A nanobody against a bacterial DUF2203 family protein

The site on this bacterial DUF2203 family protein poses a mixed chemical problem. Its helices set leucine and isoleucine among charged side chains, while the neighboring strands and loops offer both greasy surface and backbone groups. A binder has to cover nonpolar patches without stranding the polar atoms around them.

Target sequence: MRVFTLKEARDLLVKIKPIAEDIRHKKEELRNLYEELNAQEDELEQMYVKTRIKELEAQIKRHLARIEELGGVIKGLDPLLVDFLSEHNGRYIWLCWKEDEETIMYWHELNEGFAGRRPVEELEESETLF

Starting nanobody: EVQLVESGGGLVQAGGSLRLSCVASGIKIYLHRMAWYRQPPGNERDWVATILLGITKYADSVKGRFTVSRDNAKNTLYLQMNSLEPEDTATYYCWDGQNGIWGQGTLVTVSS

A model of the two together, with the target as the first chain:
Amino acid sequence: MRVFTLKEARDLLVKIKPIAEDIRHKKEELRNLYEELNAQEDELEQMYVKTRIKELEAQIKRHLARIEELGGVIKGLDPLLVDFLSEHNGRYIWLCWKEDEETIMYWHELNEGFAGRRPVEELEESETLF
Amino acid sequence: EVQLVESGGGLVQAGGSLRLSCVASGIKIYLHRMAWYRQPPGNERDWVATILLGITKYADSVKGRFTVSRDNAKNTLYLQMNSLEPEDTATYYCWDGQNGIWGQGTLVTVSS
Repeated sequence: MRVFTLKEARDLLVKIKPIAEDIRHKKEELRNLYEELNAQEDELEQMYVKTRIKELEAQIKRHLARIEELGGVIKGLDPLLVDFLSEHNGRYIWLCWKEDEETIMYWHELNEGFAGRRPVEELEESETLF
Repeated sequence: EVQLVESGGGLVQAGGSLRLSCVASGIKIYLHRMAWYRQPPGNERDWVATILLGITKYADSVKGRFTVSRDNAKNTLYLQMNSLEPEDTATYYCWDGQNGIWGQGTLVTVSS
């Protein structure tokens, strides 16, 4: 698995953000389709909605593959979270980007997720103390 | 608060089957990267399977025997385990990769 510096991961966001925006729109459509499916009692209409769901999920999957080819790890879609493996002081960490954030501003431990995010300035502050 | 509750573990003879469940609250799992891990006695947790939007991946040791799936209406993640072997004995954990949250685990014991 590729290891990224903060700068490398931030530079990749230029390519990832357009993909993320399209995923954002498709997620909203997907939510609407699941709501429609849950409300629908007619078998023929359910079949049409299920087909549309499958097509939309396939489109989202192709976008996720593009992000993974760039080296991002998709942690979830609600919200979209893209992590980049990085190294600080001899150990691995996740650099974490959430959709709609301007840049990568947070990191977390390998065994944590969104709730464990801390500012990337902590990485610089540790280095500065030396 | 996000909670994950596993169930379905137990004692089973080699060659048998079990289905594990993980009921989630505080999240809607269909948009999260969800996974199963297992911890054999005296060992570290090992990755078993992952699911995101119907994309599944499996550890080589369980490929073809285990199937991860989900039921979005019940907000529940499943692990169907077939052709169980004594080496599958472990505590099985549900994991929400988006939040880094673990369930409490369910014990599976496979006897020879």

All structures and binding effects here come from computation, not measurement. Numbering runs sequentially along each chain and follows no antibody scheme.

At the outset, Leu31 and Arg33 in the binder's CDR1 make backbone hydrogen bonds with target Leu77 and Lys75, respectively. In CDR2, Leu52 and Leu53 lean against target Leu77, and in CDR3, Gln98 bonds to the target backbone at Leu77, Asp78, Pro79 and Phe114. Every swap is in the binder, and each candidate is built from and compared with the best design so far, the parent sequence.

1. The predicted effect of Gly100Arg on binding is negative. In CDR3, the glycine grazes target Glu112 and Gly113, and arginine, for all its length, only skims Asn111 and Gly113. Elsewhere, small gains come with the loss of binder Leu31's hold on target Leu77, backbone bond included, which suggests a costly shift in the pose.

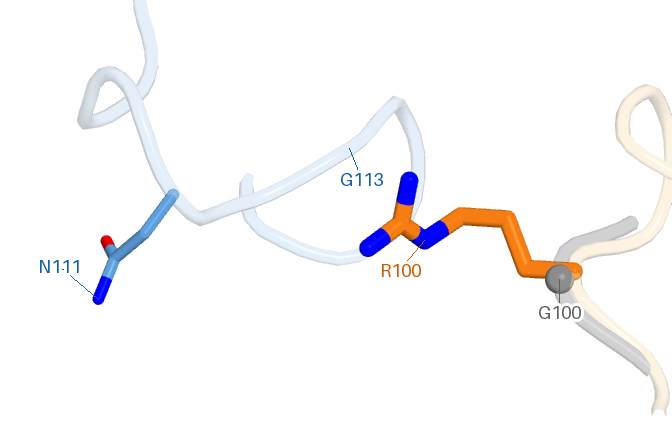
Gly100Arg near target Asn111 and Gly113, with the old binder laid onto the new pose, the old residue in gray, the new in orange and the target's in blue. Each close-up shows one of several predicted models, with close polar atoms joined by dashes; some don't hold up in repeat predictions, and the text doesn't count them.

2. Modeling suggests that Arg33Ser + Leu53Glu costs the binder a great deal of affinity. Serine keeps the backbone bond to target Lys75. Glutamate gives up the leucine's contact with target Ile60 and its backbone bond to Lys61, and brings a negative charge close to Glu57. Repulsion is a plausible cause, despite a new salt bridge from binder Lys57 to target Glu68, but neither swap is tested alone.

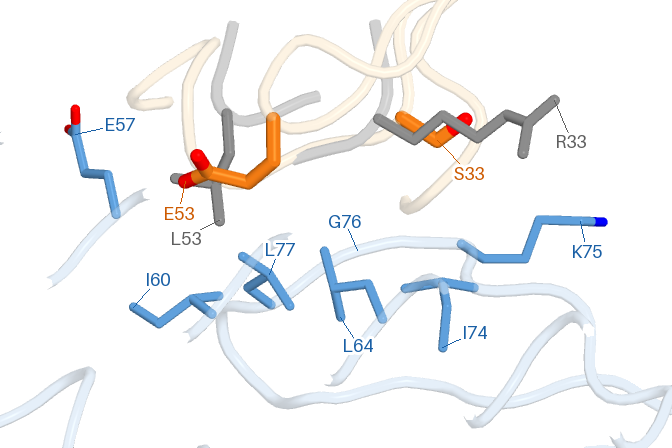
Arg33Ser + Leu53Glu, with target Glu57, Ile60, Leu64, Lys75 and Leu77.

3. With Asn99Phe in place, the binder is predicted to roughly match the parent sequence. The CDR3 asparagine only brushes the target loop around Gly113, and the ring finds no lasting partner, while binder Gln98 loses its backbone bond to target Phe114. The starting design remains the parent.

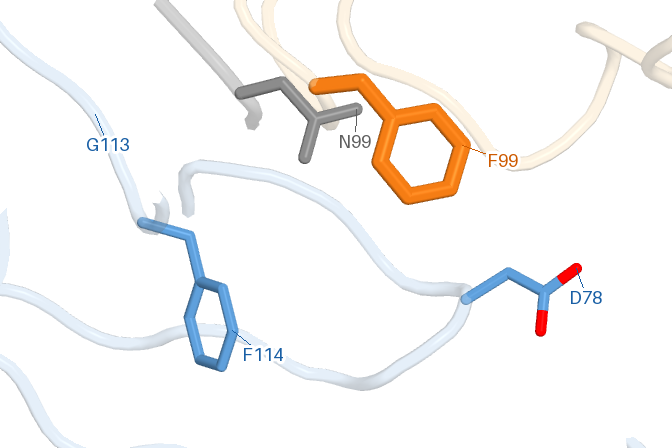
Asn99Phe, with target Asp78, Gly113 and Phe114.

4. The computed effect of Leu31Trp is positive. Tryptophan preserves the leucine's contacts with target Leu77 and Asp78, including the backbone bond, and reaches on to Lys27, Leu30 and Arg31 in a target helix. The broad indole probably helps by spanning loop and helix. Binder Asn72 and Gln98 shed hydrogen bonds, but Tyr30 gains one to target Glu57, and binder Arg33 forms a salt bridge with target Glu68. This candidate becomes the parent sequence.

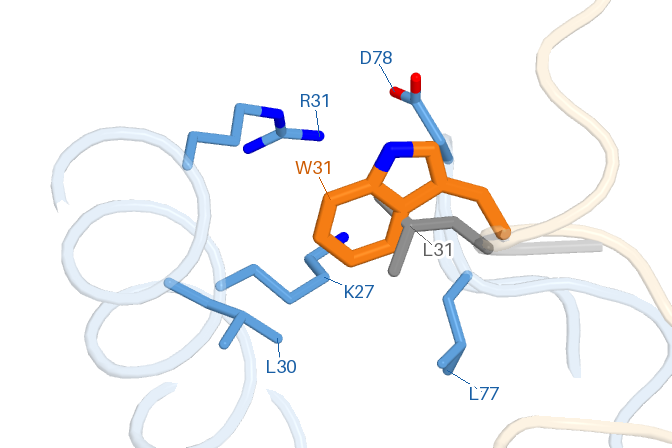
Leu31Trp, with target Lys27, Leu30, Arg31, Leu77 and Asp78.

5. Upon Gly100Pro, the modeled binder loses affinity. Proline rests against target Glu112, which glycine scarcely reaches, and binder Asn99 gains a backbone bond to target Gly113. However, binder Arg33 and Gln98 both lose their backbone bonds to target Lys75. The rigid ring may reshape CDR3 at the expense of pairing with that strand.

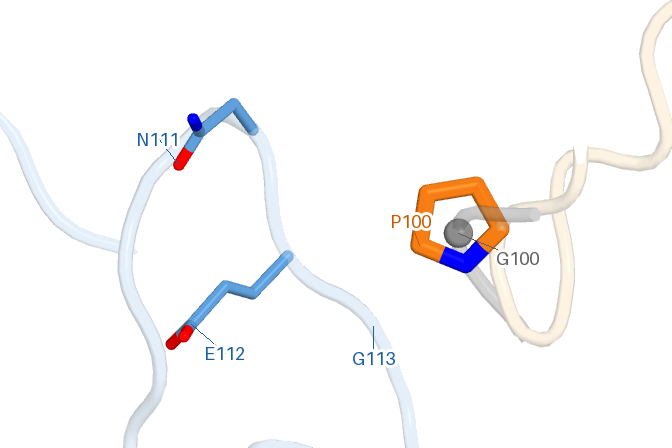
Gly100Pro beside target Asn111, Glu112 and Gly113.

6. With Gln98Phe in place, the binder is expected to outperform the parent sequence. Glutamine's hydrogen bonds to target Lys75 and Asp78 give way to a ring lying against Lys75, Pro79, Leu81 and Phe114, and the backbone bond to Phe114 survives. This largely nonpolar patch seems to repay burial more than polar bonding, even though binder Leu53 loses its bond to target Lys61. The swap is carried forward.

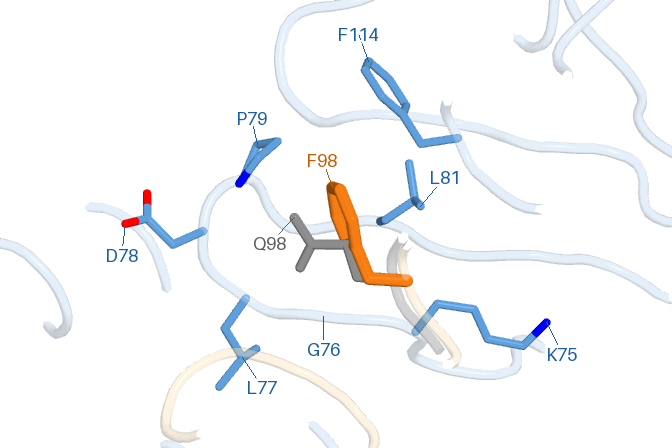
Gln98Phe among target Lys75, Asp78, Pro79, Leu81 and Phe114.

7. Leu53Phe + Gly97Ala has a positive effect on predicted binding. Leucine meets target Glu57, Ile60 and Leu77; phenylalanine keeps these and adds Leu30, Lys61 and Leu64. Alanine makes only glancing contact with the target, and binder Trp31 slips off target Arg31. Better filling of the helical surface is the likelier explanation, though a contribution from alanine cannot be excluded. Both swaps enter the parent sequence.

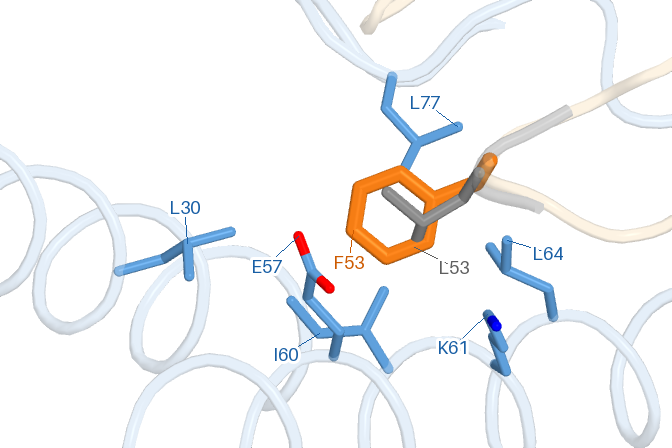
Leu53Phe, with target Leu30, Glu57, Ile60, Lys61, Leu64 and Leu77.

8. Modeling suggests that the binder retains about the same affinity upon Tyr30Phe. Either ring touches target Leu30, so the lost hydrogen bond from the hydroxyl to target Glu57 appears to be worth little, perhaps because water can substitute. The parent keeps its tyrosine.

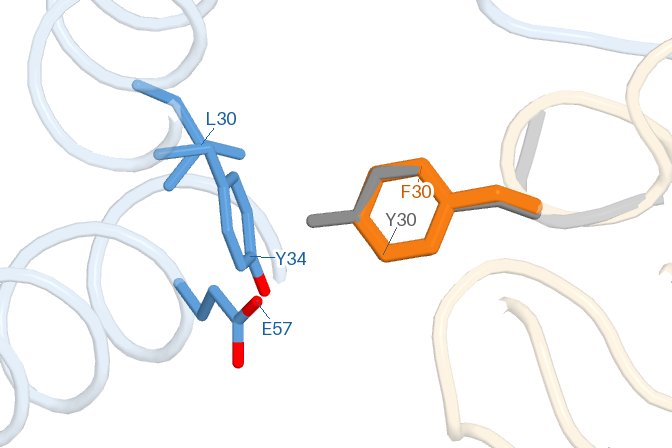
Tyr30Phe near target Leu30, Tyr34 and Glu57.

9. Carrying Tyr30Val + Phe98Tyr, the binder is predicted to underperform the parent sequence. Valine lets go of target Leu30 and Glu57 and merely grazes Tyr34. The new tyrosine keeps most of the phenylalanine's contacts but loses target Pro79. Either change could account for the decline.

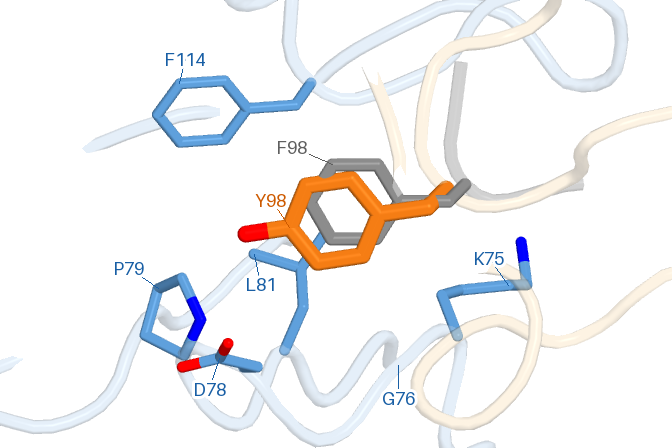
Phe98Tyr, with target Lys75, Gly76, Pro79, Leu81 and Phe114.

10. The modeled effect of Leu52Tyr + Phe98Glu is negative. Tyrosine trades contact with target Leu77 for a hydrogen bond to Glu68. Glutamate holds the backbone bond to target Phe114, but of the surface the ring covered, only Leu81 remains in contact. A carboxylate probably suits that patch poorly, although the tyrosine may share the blame.

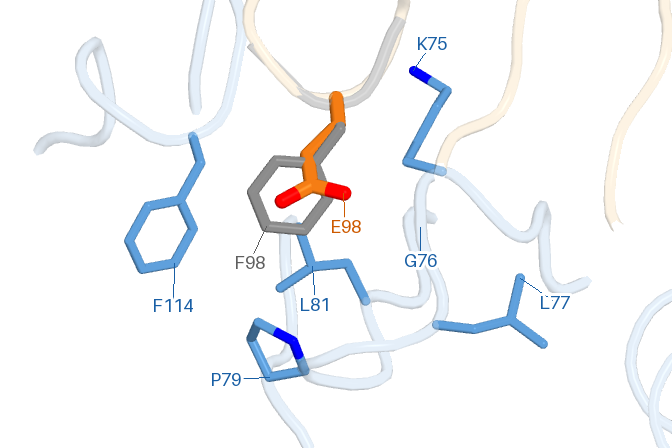
Phe98Glu, with target Lys75, Pro79, Leu81 and Phe114.

11. Upon Trp31Asn, the binder loses computed affinity. Asparagine still touches target Leu77 and bonds to its backbone, but no longer reaches Lys27 or Asp78. Binder Tyr30 also loses its bond to target Glu57, and binder Leu52 its contact with target Leu77. The backbone bond alone apparently cannot make up for the missing indole.

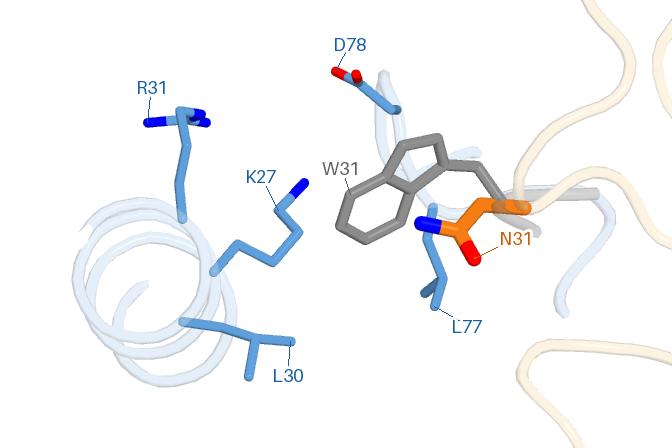
Trp31Asn, with target Lys27, Leu30, Arg31, Leu77 and Asp78.

12. With Leu52Phe + Ala97Glu, the candidate is expected to fall short of the parent sequence. Phenylalanine keeps the leucine's contacts with target Leu64, Ile74 and Leu77 and adds Gly76, while glutamate turns a faint contact with target Lys75 into a salt bridge. These look like gains, so the contacts do not explain the result.

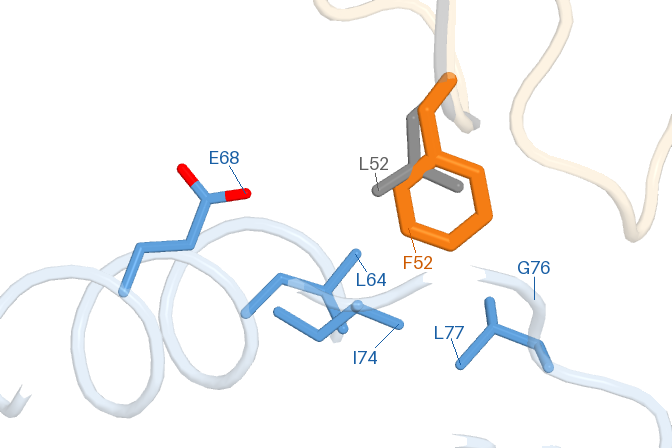
Leu52Phe among target Leu64, Glu68, Ile74, Gly76 and Leu77.

13. The effect of Gly100Leu on predicted binding is negative. Leucine settles against target Asn111 and Glu112, where glycine hardly makes contact, but binder Trp95 loses its own contact with that asparagine. Arginine, proline and leucine all fare worse here, which suggests that CDR3 relies on glycine's small size or flexibility.

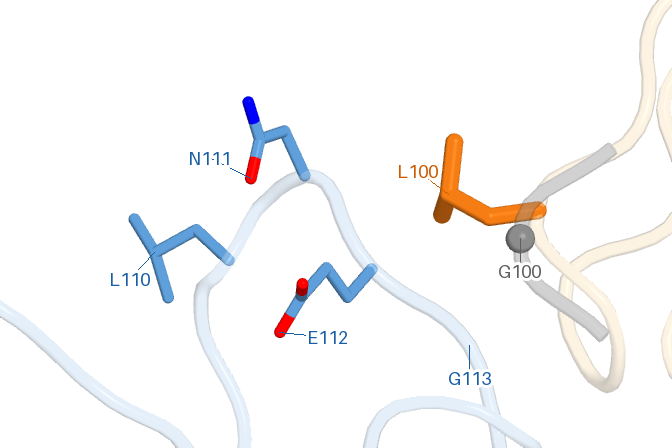
Gly100Leu beside target Leu110, Asn111, Glu112 and Gly113.

14. Modeling indicates a loss of affinity upon Phe53Leu + Phe98Tyr. Of the ring's broad footprint at position 53, leucine retains only target Ile60, and binder Leu52 comes away from target Leu77. Tyrosine this time preserves the contacts at 98 and adds a hydrogen bond to the backbone of target Pro79. That points toward the smaller residue at 53, without isolating it.

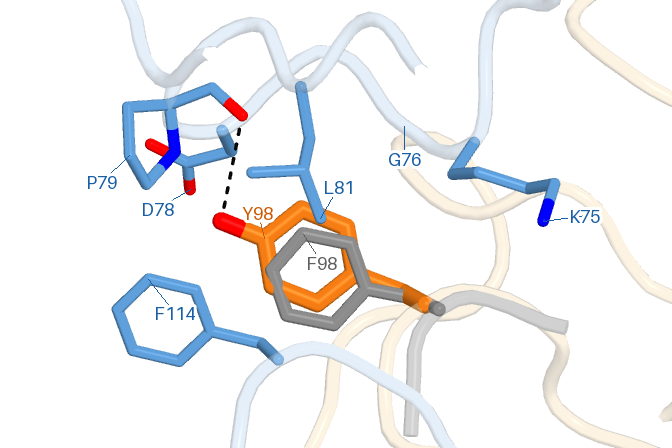
Phe98Tyr near target Lys75, Asp78, Pro79, Leu81 and Phe114.

15. With Tyr30Phe + Phe53Gly in place, the binder is predicted to fall far below the parent sequence. Glycine leaves only a trace of contact with target Lys61 and Leu77. Binder Phe30 has no stable partner, and Trp31 loses target Lys27. Since Tyr30Phe alone is about neutral, removing the ring at 53 is probably the main cause.

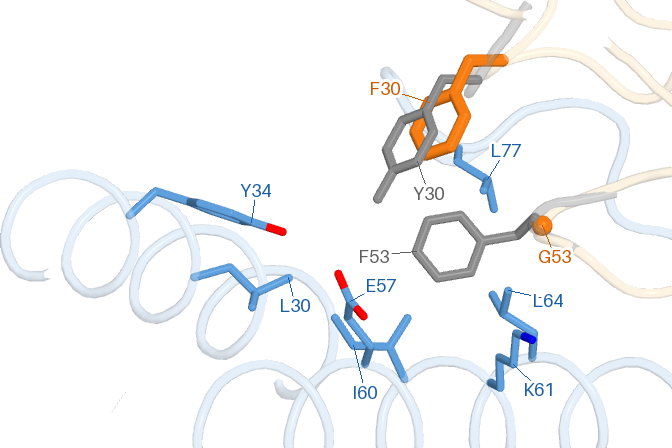
Tyr30Phe + Phe53Gly, with target Leu30, Tyr34, Glu57, Ile60, Lys61, Leu64 and Leu77.

The best design overall is candidate 7, which carries Leu31Trp + Leu53Phe + Gly97Ala + Gln98Phe. It is predicted to bind far better than the start, and its interface is modeled with confidence.

Final sequence: EVQLVESGGGLVQAGGSLRLSCVASGIKIYWHRMAWYRQPPGNERDWVATILFGITKYADSVKGRFTVSRDNAKNTLYLQMNSLEPEDTATYYCWDAFNGIWGQGTLVTVSS

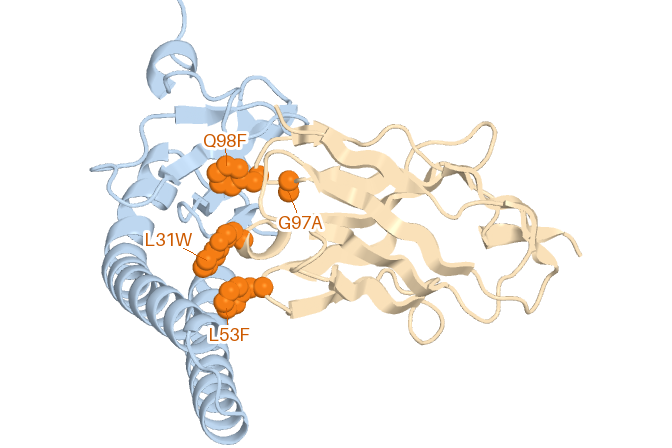
The whole final complex, with the target in pale blue, the binder in pale orange and the side chains that differ from the start as orange spheres.

Against this target, the predictions favor an aromatic anchor in each binder loop. Tryptophan at 31 spans target Lys27, Leu77 and Asp78; phenylalanine at 53 covers the surface around target Leu30, Ile60 and Leu64; and phenylalanine at 98 lies against target Pro79, Leu81 and Phe114. Backbone bonds from binder 31, 33 and 98 to target Leu77, Lys75 and Phe114 accompany this packing. Binder Leu52 and Ile55 add nonpolar contact, and Arg33 and Lys57 pair with target Glu68. The predictions accept either tyrosine or phenylalanine at binder 30 and prefer glycine at 100. They argue against shrinking the anchors and, on the evidence of paired swaps, against acidic residues at 53 or 98. Nor do they reward every added contact, particularly one gained at the expense of existing backbone pairing.